# Mutations in a minibinder against a bacterial DUF695 domain-containing protein

Target sequence: MSFLSRLFDRSAPQPVQDQAVLIYLDGQGLPDEVYTDCDLMTLEEKLEYELGSGKLGVVDGNEVGPREITIFLYGADAEAMVRGIEPILREYPLCNGARVVVRRGAPGAELREFLVEA

Starting binder: GEIVREIYIIRRRKPNAGRLSERVNMLLTASPYARRIAKAVLEEVPRGGGESDLVLTLLIEYEE

Structure prediction before any mutation:
């Protein structure tokens, strides 16, 4: 039993969980009612739900500056995270015009980015 | 030039304190201006269930 179990364990690679999705939101250029009505906490809750409450990835935190809001997502598969949250990015008004950066590896890995369109 | 003051609020889940430090370093070094921290307040904010966030509020100054 122990011998066979070790054979199966060795054949399955473990996922690397250092991929990232960075969401750069417009912190000042949207209509005022968006900032009044569409808060960041609600957005993060929606993102966490679509990420399977940790199954696909996590909402690690945010940064609020004078002109930009950044949300940090980390997981094992950045492209899967993007696919899961895409409906939220299209539908939640705070995400209008957001720039999304996808990193499919550790820091320094190749990046791709896109803008959210309605 | 003119002195500019900006506030940044950076939040991370507590186990990820290293990612907080990384963002501070990026804020200070990725600008054409010599940025400095005029004030910093670090708080631990409960989330419930024994979890917490680290919230760092920075007052950043630079001459434009």
């Amino acid at each position: 039993m122990s011998f066979l179990s070790r054979l199966f364990d060795r054949s399955a690679p473990q996922p690397v969980q250092d991929q990232a999705v960075l969401i750069y939101l417009d912190g000042q250029g949207l209509p005022d009612e968006v900032y009044t009505d569409c808060d960041l906490m609600t957005l993060e809750e929606k993102l966490e739900y679509e990420l399977g409450s940790g199954k696909l990835g996590v909402v690690d935190g945010n940064e609020v500056g004078p002109r930009e809001i950044t949300i940090f997502l980390y997981g094992a598969d950045a492209e899967a995270m993007v696919r899961g949250i895409e409906p939220i990015l299209r539908e939640y008004p705070l995400c209008n015009g957001a720039r999304v950066v996808v990193r499919r590896g550790a820091p320094g890995a190749e990046l791709r980015e896109f803008l959210v369109e309605a | 030039g003119e002195i500019v003051r900006e506030i940044y609020i950076i939040r991370r889940r507590k186990p990820n304190a290293g990612r907080l430090s990384e963002r501070v370093n990026m804020l200070l070094t990725a600008s054409p201006y010599a940025r400095r921290i005029a004030k910093a307040v670090l708080e631990e904010v409960p989330r419930g269930g024994g979890e917490s966030d680290l919230v760092l509020t920075l007052l950043i100054e630079y001459e434009e």

All structures and effects described here are computed, and none rests on a binding measurement.

## R12Q

For the binder carrying R12Q, predicted association is favored over the starting design. R12, in the binder's first strand, lies against target F72 and forms a salt bridge with target D60, whereas glutamine only grazes D60. Binder E22 gains a salt bridge to target R103, but others are lost, so the contacts do not readily explain the improvement. This variant becomes the incumbent.

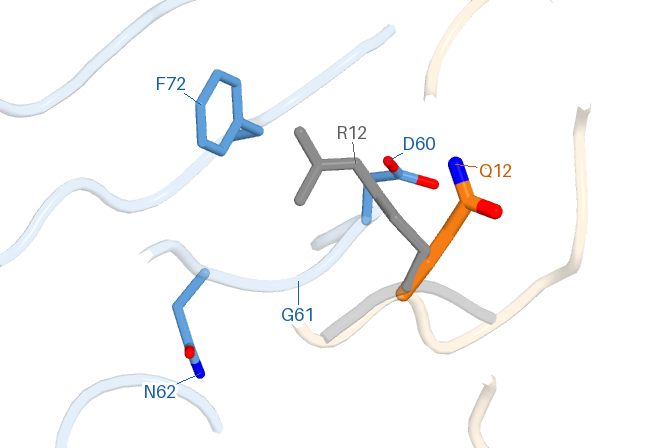
R12Q near target D60 and F72, with the old side chain gray, the new one orange and target residues blue. Throughout, dashed lines are the polar contacts of just the one model drawn; some don't hold up in repeat predictions, and the text doesn't count them.

## Y8F, R13Q and R19K

According to the model, Y8F, R13Q and R19K together decrease binding. In the first strand, F8 keeps target G65 and P66 but leaves E63 and E68, while Q13 reduces a salt bridge with target E44 to a hydrogen bond. In the helix, K19 loses the hydrogen bond to the target Q17 backbone. This variant cannot apportion the loss, and the incumbent stays.

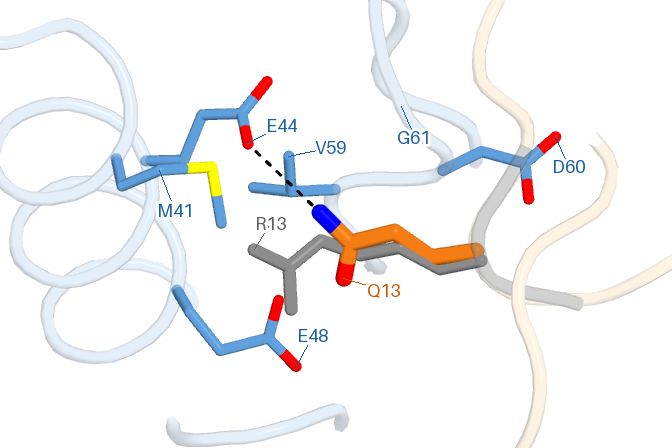
R13Q near target E44, E48 and D60.

## E22L

For E22L, the predicted call is no difference. The helix glutamate pairs with target R103 and touches P107, while leucine finds no lasting partner. That salt bridge seems dispensable, or is offset by new contacts such as binder R19 with target D60. The mutation is not kept.

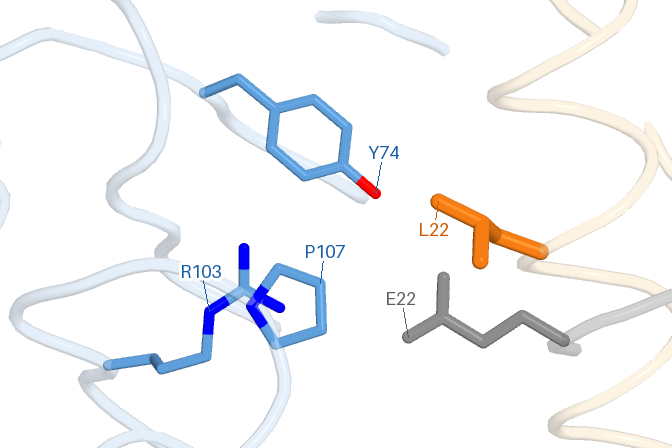
E22L near target R103 and P107.

## R19M

R19M can be read as a downgrade to predicted binding. Methionine preserves this helix position's contact with target Y74 but cannot donate arginine's hydrogen bond to the target Q17 backbone. A long nonpolar chain alone appears insufficient, and R19 remains.

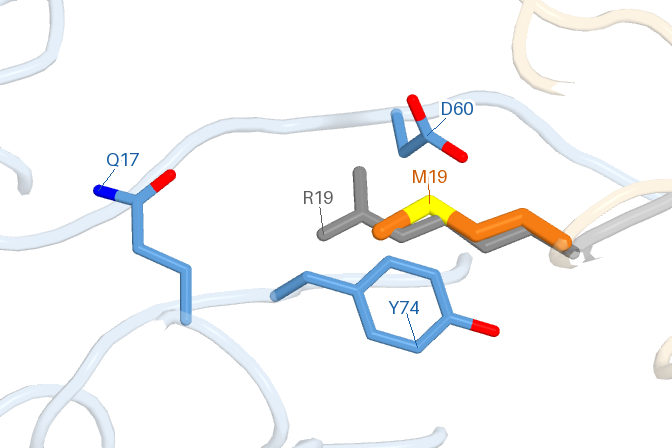
R19M near target Q17, D60 and Y74.

## E6I

With E6I in place, the binder is expected to hold the target more loosely. Both side chains rest against target P66 from the first strand, but only glutamate forms a salt bridge with target R67. Losing that charge pair probably explains the result, and E6 stays.

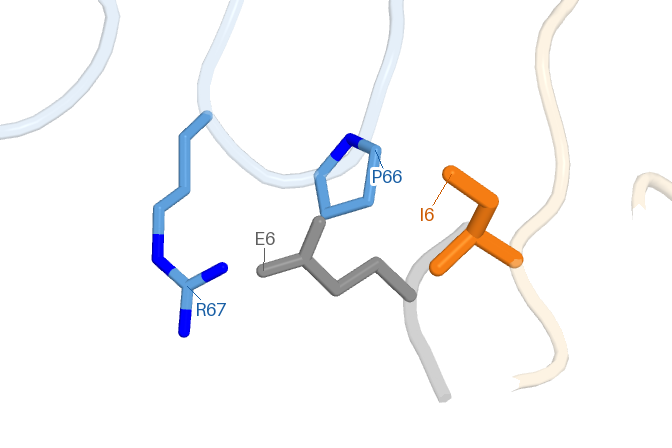
E6I beside target P66 and R67.

## R19K

The R19K variant is predicted to bind less well. Lysine retains the positive charge and the contact with target Y74, yet loses the hydrogen bond to the target Q17 backbone. This suggests that the reach and geometry of the guanidinium group matter beyond its charge. The incumbent is unchanged.

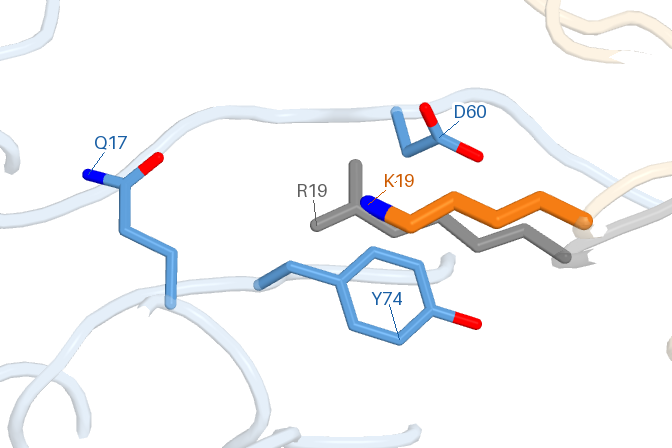
R19K near target Q17, D60 and Y74.

## I10L

With I10L, modelled association is favored over the incumbent. Either isomer lies against target E63 from the first strand, so the direct contact explains little. Nearby, binder Q12 and N16 gain hydrogen bonds to target D60, and binder R13 to the target V59 backbone, although binder R23 loses a salt bridge with D60. Leucine may let the strand settle more favorably, and it is carried forward.

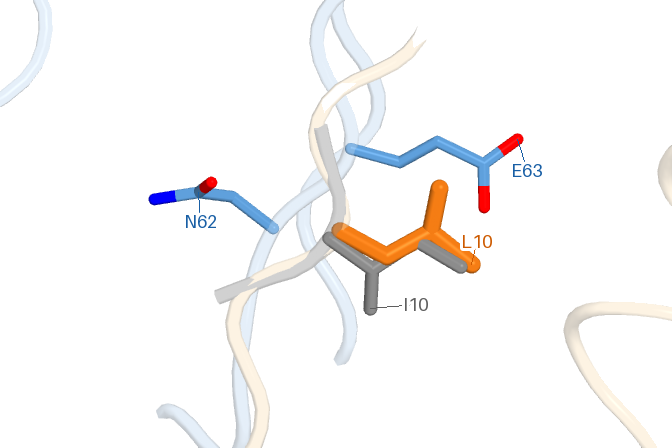
I10L beside target N62 and E63.

## P15K, A17W and E22Q

In the model, P15K, A17W and E22Q together increase binding, and the pose shifts. Where the helix alanine has no stable partner, tryptophan spreads its ring across target F3, R6, A12 and P13. Binder loop position 15 stays out of regular contact, and Q22 gives up target R103 and P107. Burial of the ring is a plausible cause, but no variant isolates it. All three mutations enter the incumbent.

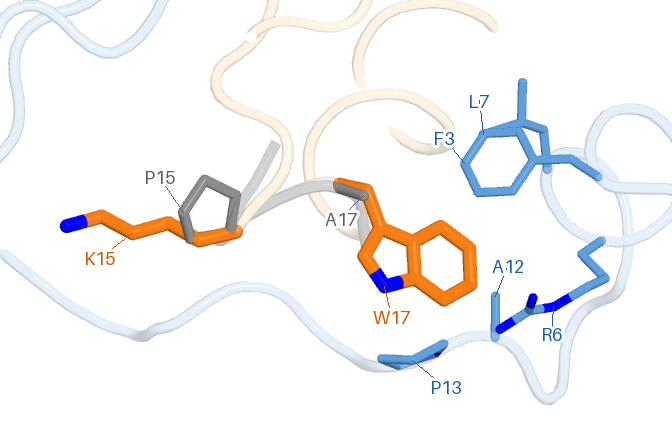
A17W and P15K with target F3, R6, L7, A12 and P13, the old binder laid onto the new pose.

## Y8F

For Y8F alone, the computed verdict is no difference. Phenylalanine covers target G65 and P66 as tyrosine does, implying that the hydroxyl adds little. The incumbent keeps Y8.

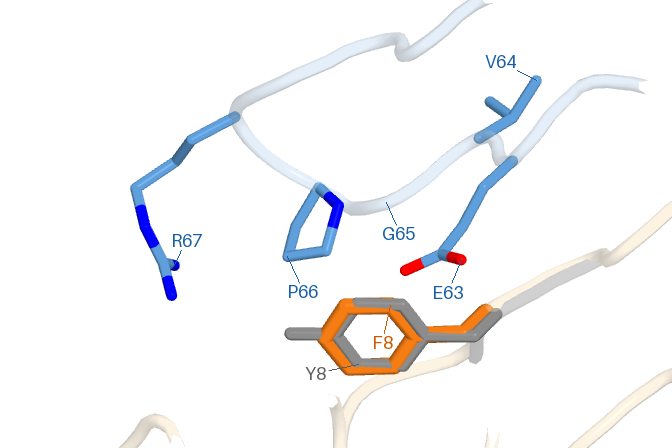
Y8F beside target G65 and P66.

## Y8K

Y8K amounts to a downgrade in predicted binding. Lysine gains a salt bridge with target E68 but abandons G65 and P66. Since either aromatic residue serves here, a flat ring against this glycine and proline seems worth more than the charge pair. The mutation is dropped.

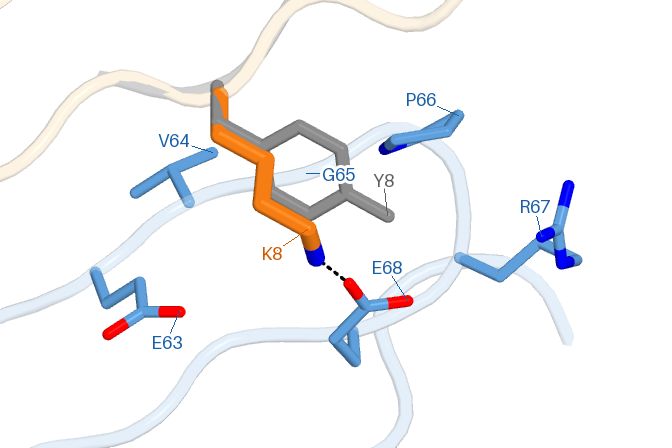
Y8K near target G65, P66 and E68.

## I9Q, R11Y and R19E

Once I9Q, R11Y and R19E are introduced, the binder is predicted to bind far more loosely. Binder positions 9 and 11 keep their backbone hydrogen bonds to target V64 and N62. In the incumbent's pose, binder R19 forms salt bridges with target D18 and D60 and a hydrogen bond to the target V16 backbone. Glutamate loses these and pairs with target R103 instead. Charge reversal near acidic residues is a likely contributor, though not separable from the other mutations. None is kept.

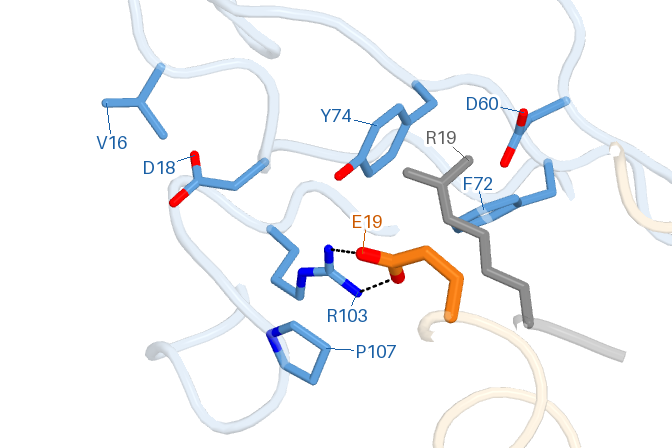
R19E among target V16, D18, D60, Y74 and R103.

## Q12L

The Q12L variant binds much worse in the prediction. The incumbent's glutamine donates a hydrogen bond to target D60, whereas leucine merely brushes D60 and G61. Binder R13 also loses its bond to the target V59 backbone. As glutamine outperforms arginine too, the site appears to suit a neutral polar residue, and Q12 stays.

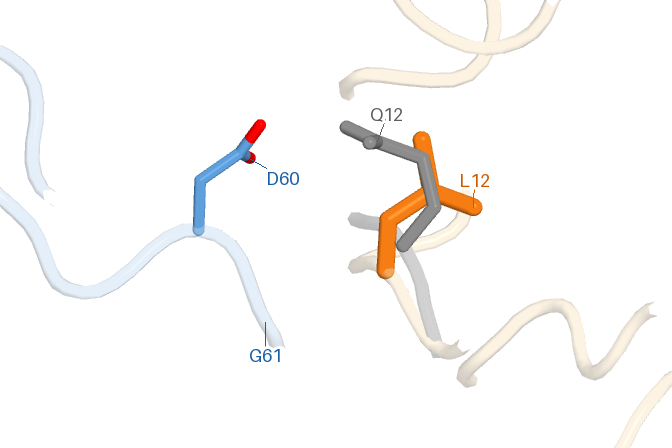
Q12L near target D60 and G61.

## L20M

For the L20M binder, computed association is disfavored relative to the incumbent. Both helix side chains touch target L7, but with methionine, binder R13 and R23 lose hydrogen bonds to the backbone of target D60 and N62, respectively. The more flexible chain may seat the binder less well. L20 is retained.

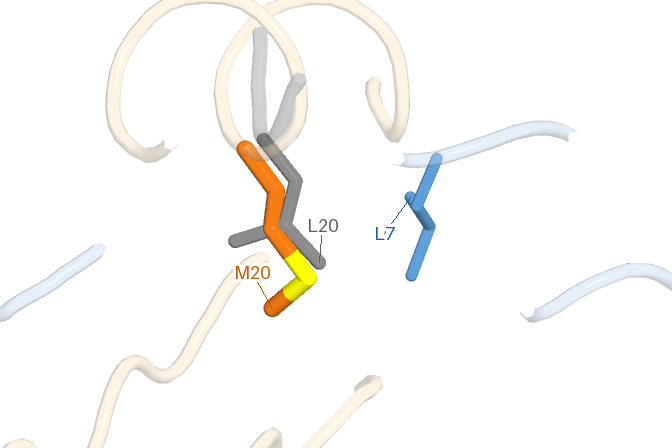
L20M beside target L7.

## L10N, R11H and V24H

According to the model, L10N, R11H and V24H sharply decrease binding. In the incumbent, L10 touches target E63, the R11 backbone pairs with target N62, and the helix residue V24 meets target F8. The variant cannot be placed reliably, so its contacts are unknown. Making the nonpolar positions polar may be costly, but no single mutation can be blamed, and all are discarded.

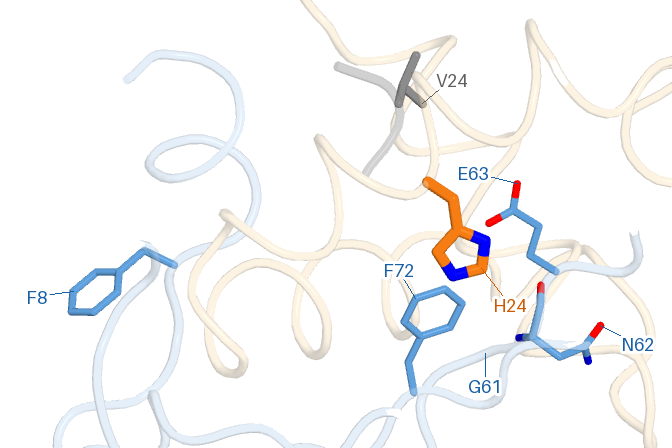
V24H with target F8, N62, E63 and F72.

## R19L

For R19L, the predicted call is worse. Leucine touches target P15, V16 and Y74 but forfeits the salt bridges to D18 and D60 and the hydrogen bond to the V16 backbone. As with methionine, nonpolar contact apparently cannot replace arginine's polar head, and R19 stays.

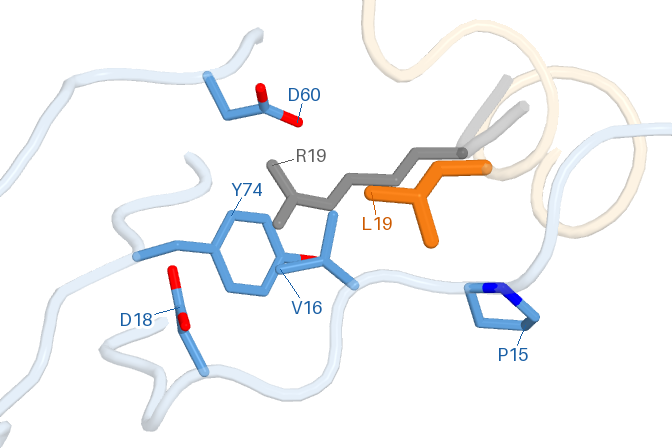
R19L among target P15, V16, D18, D60 and Y74.

## R13T

R13T represents a downgrade to modelled binding. From the first strand, arginine reaches target E48 for a salt bridge and bonds to the backbone of target V59 and D60. Threonine hydrogen-bonds only to D60, presumably being too short, as well as uncharged, to engage E48. The incumbent stands.

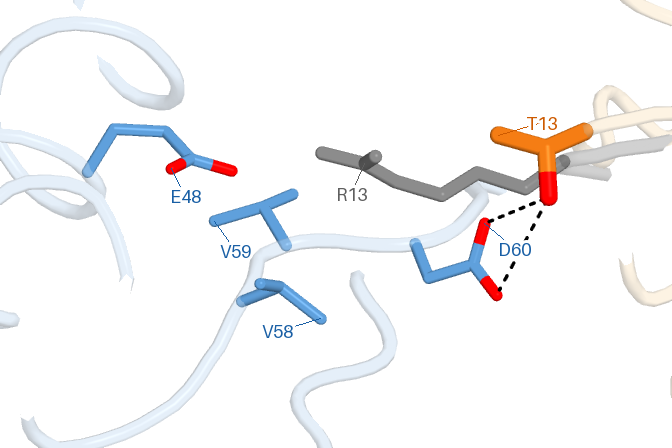
R13T near target E48, V59 and D60.

## R23K

With R23K in place, the binder is expected to bind about as before. The helix arginine pairs with target E63 and bonds to the N62 backbone, while lysine bonds instead to target Y74 and the D60 backbone. Both lie against target F72, and the exchanged polar contacts seem to balance. R23 is kept.

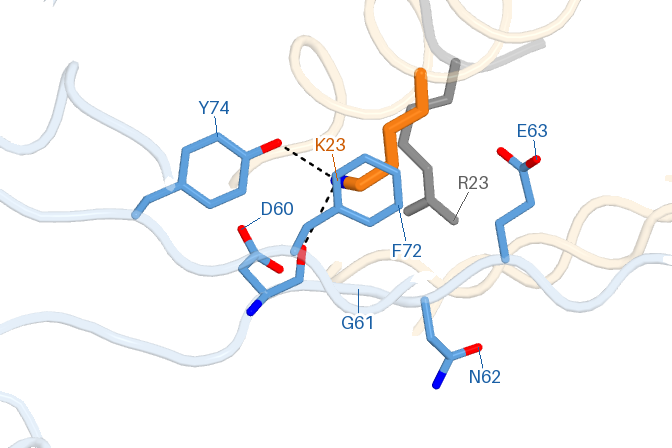
R23K among target D60, N62, E63, F72 and Y74.

## E6R

The E6R variant is predicted to bind far worse. Contact with target P66 persists, but the salt bridge to target R67 gives way to neighboring positive charges. The penalty exceeds that of isoleucine, consistent with repulsion added to lost attraction. E6 remains.

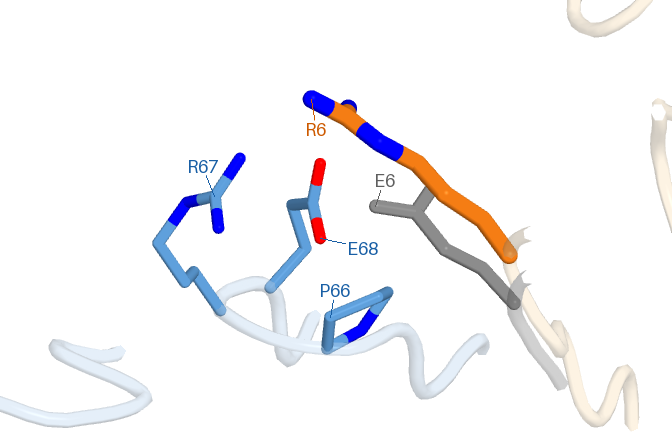
E6R near target P66, R67 and E68.

## R13V, R19E and L54G

For the binder carrying R13V, R19E and L54G, predicted association is strongly disfavored relative to the incumbent, and the pose shifts. V13 loses target E48, E19 trades target D18 and D60 for R103, and G54, in the third strand, no longer reaches target F3. Each loss could contribute, and the incumbent is retained.

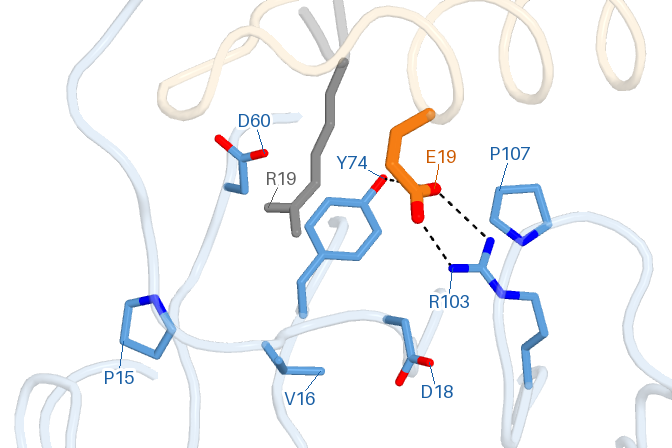
R19E near target D18, D60, Y74 and R103.

## Final design

The best design combines I10L, R12Q, P15K, A17W and E22Q. It is predicted to bind far better than the starting design, with a confidently modelled interface.

Final binder: GEIVREIYILRQRKKNWGRLSQRVNMLLTASPYARRIAKAVLEEVPRGGGESDLVLTLLIEYEE

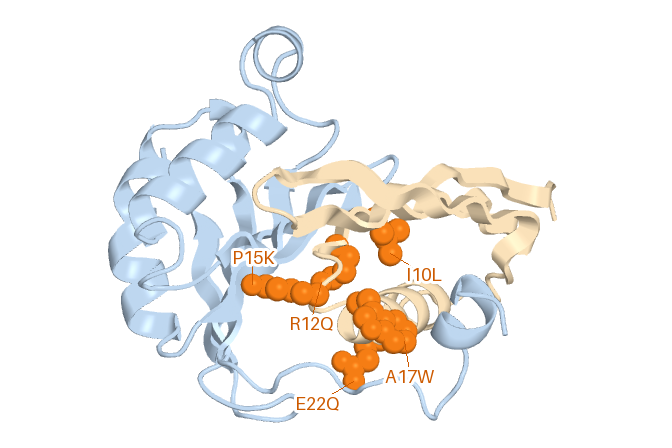
The final complex, with the target pale blue, the binder pale orange and side chains that differ from the start as orange spheres.

## What the target wants

The predictions favor a binder strand that pairs with the target's edge through backbone hydrogen bonds, from binder positions 9, 11 and 13 to target V64, N62 and D60. Along it, they favor glutamate at 6 for target R67, an aromatic ring at 8 over target G65 and P66, leucine at 10, glutamine at 12 for target D60, and arginine at 13 for target E48.

In the binder's helix, arginine is preferred at 19, facing target D18 and D60, while 23 accepts arginine or lysine and 22 needs no salt bridge. Binder W17, L20, V24, I37, L42 and L54 cover the nonpolar patch formed by target F3, L4, L7 and F8, although only position 20 is varied alone, with leucine preferred to methionine.

The predictions argue against removing or reversing the charge at binder position 6, and against lysine at 8, leucine at 12, threonine at 13 and any of the tested replacements for R19.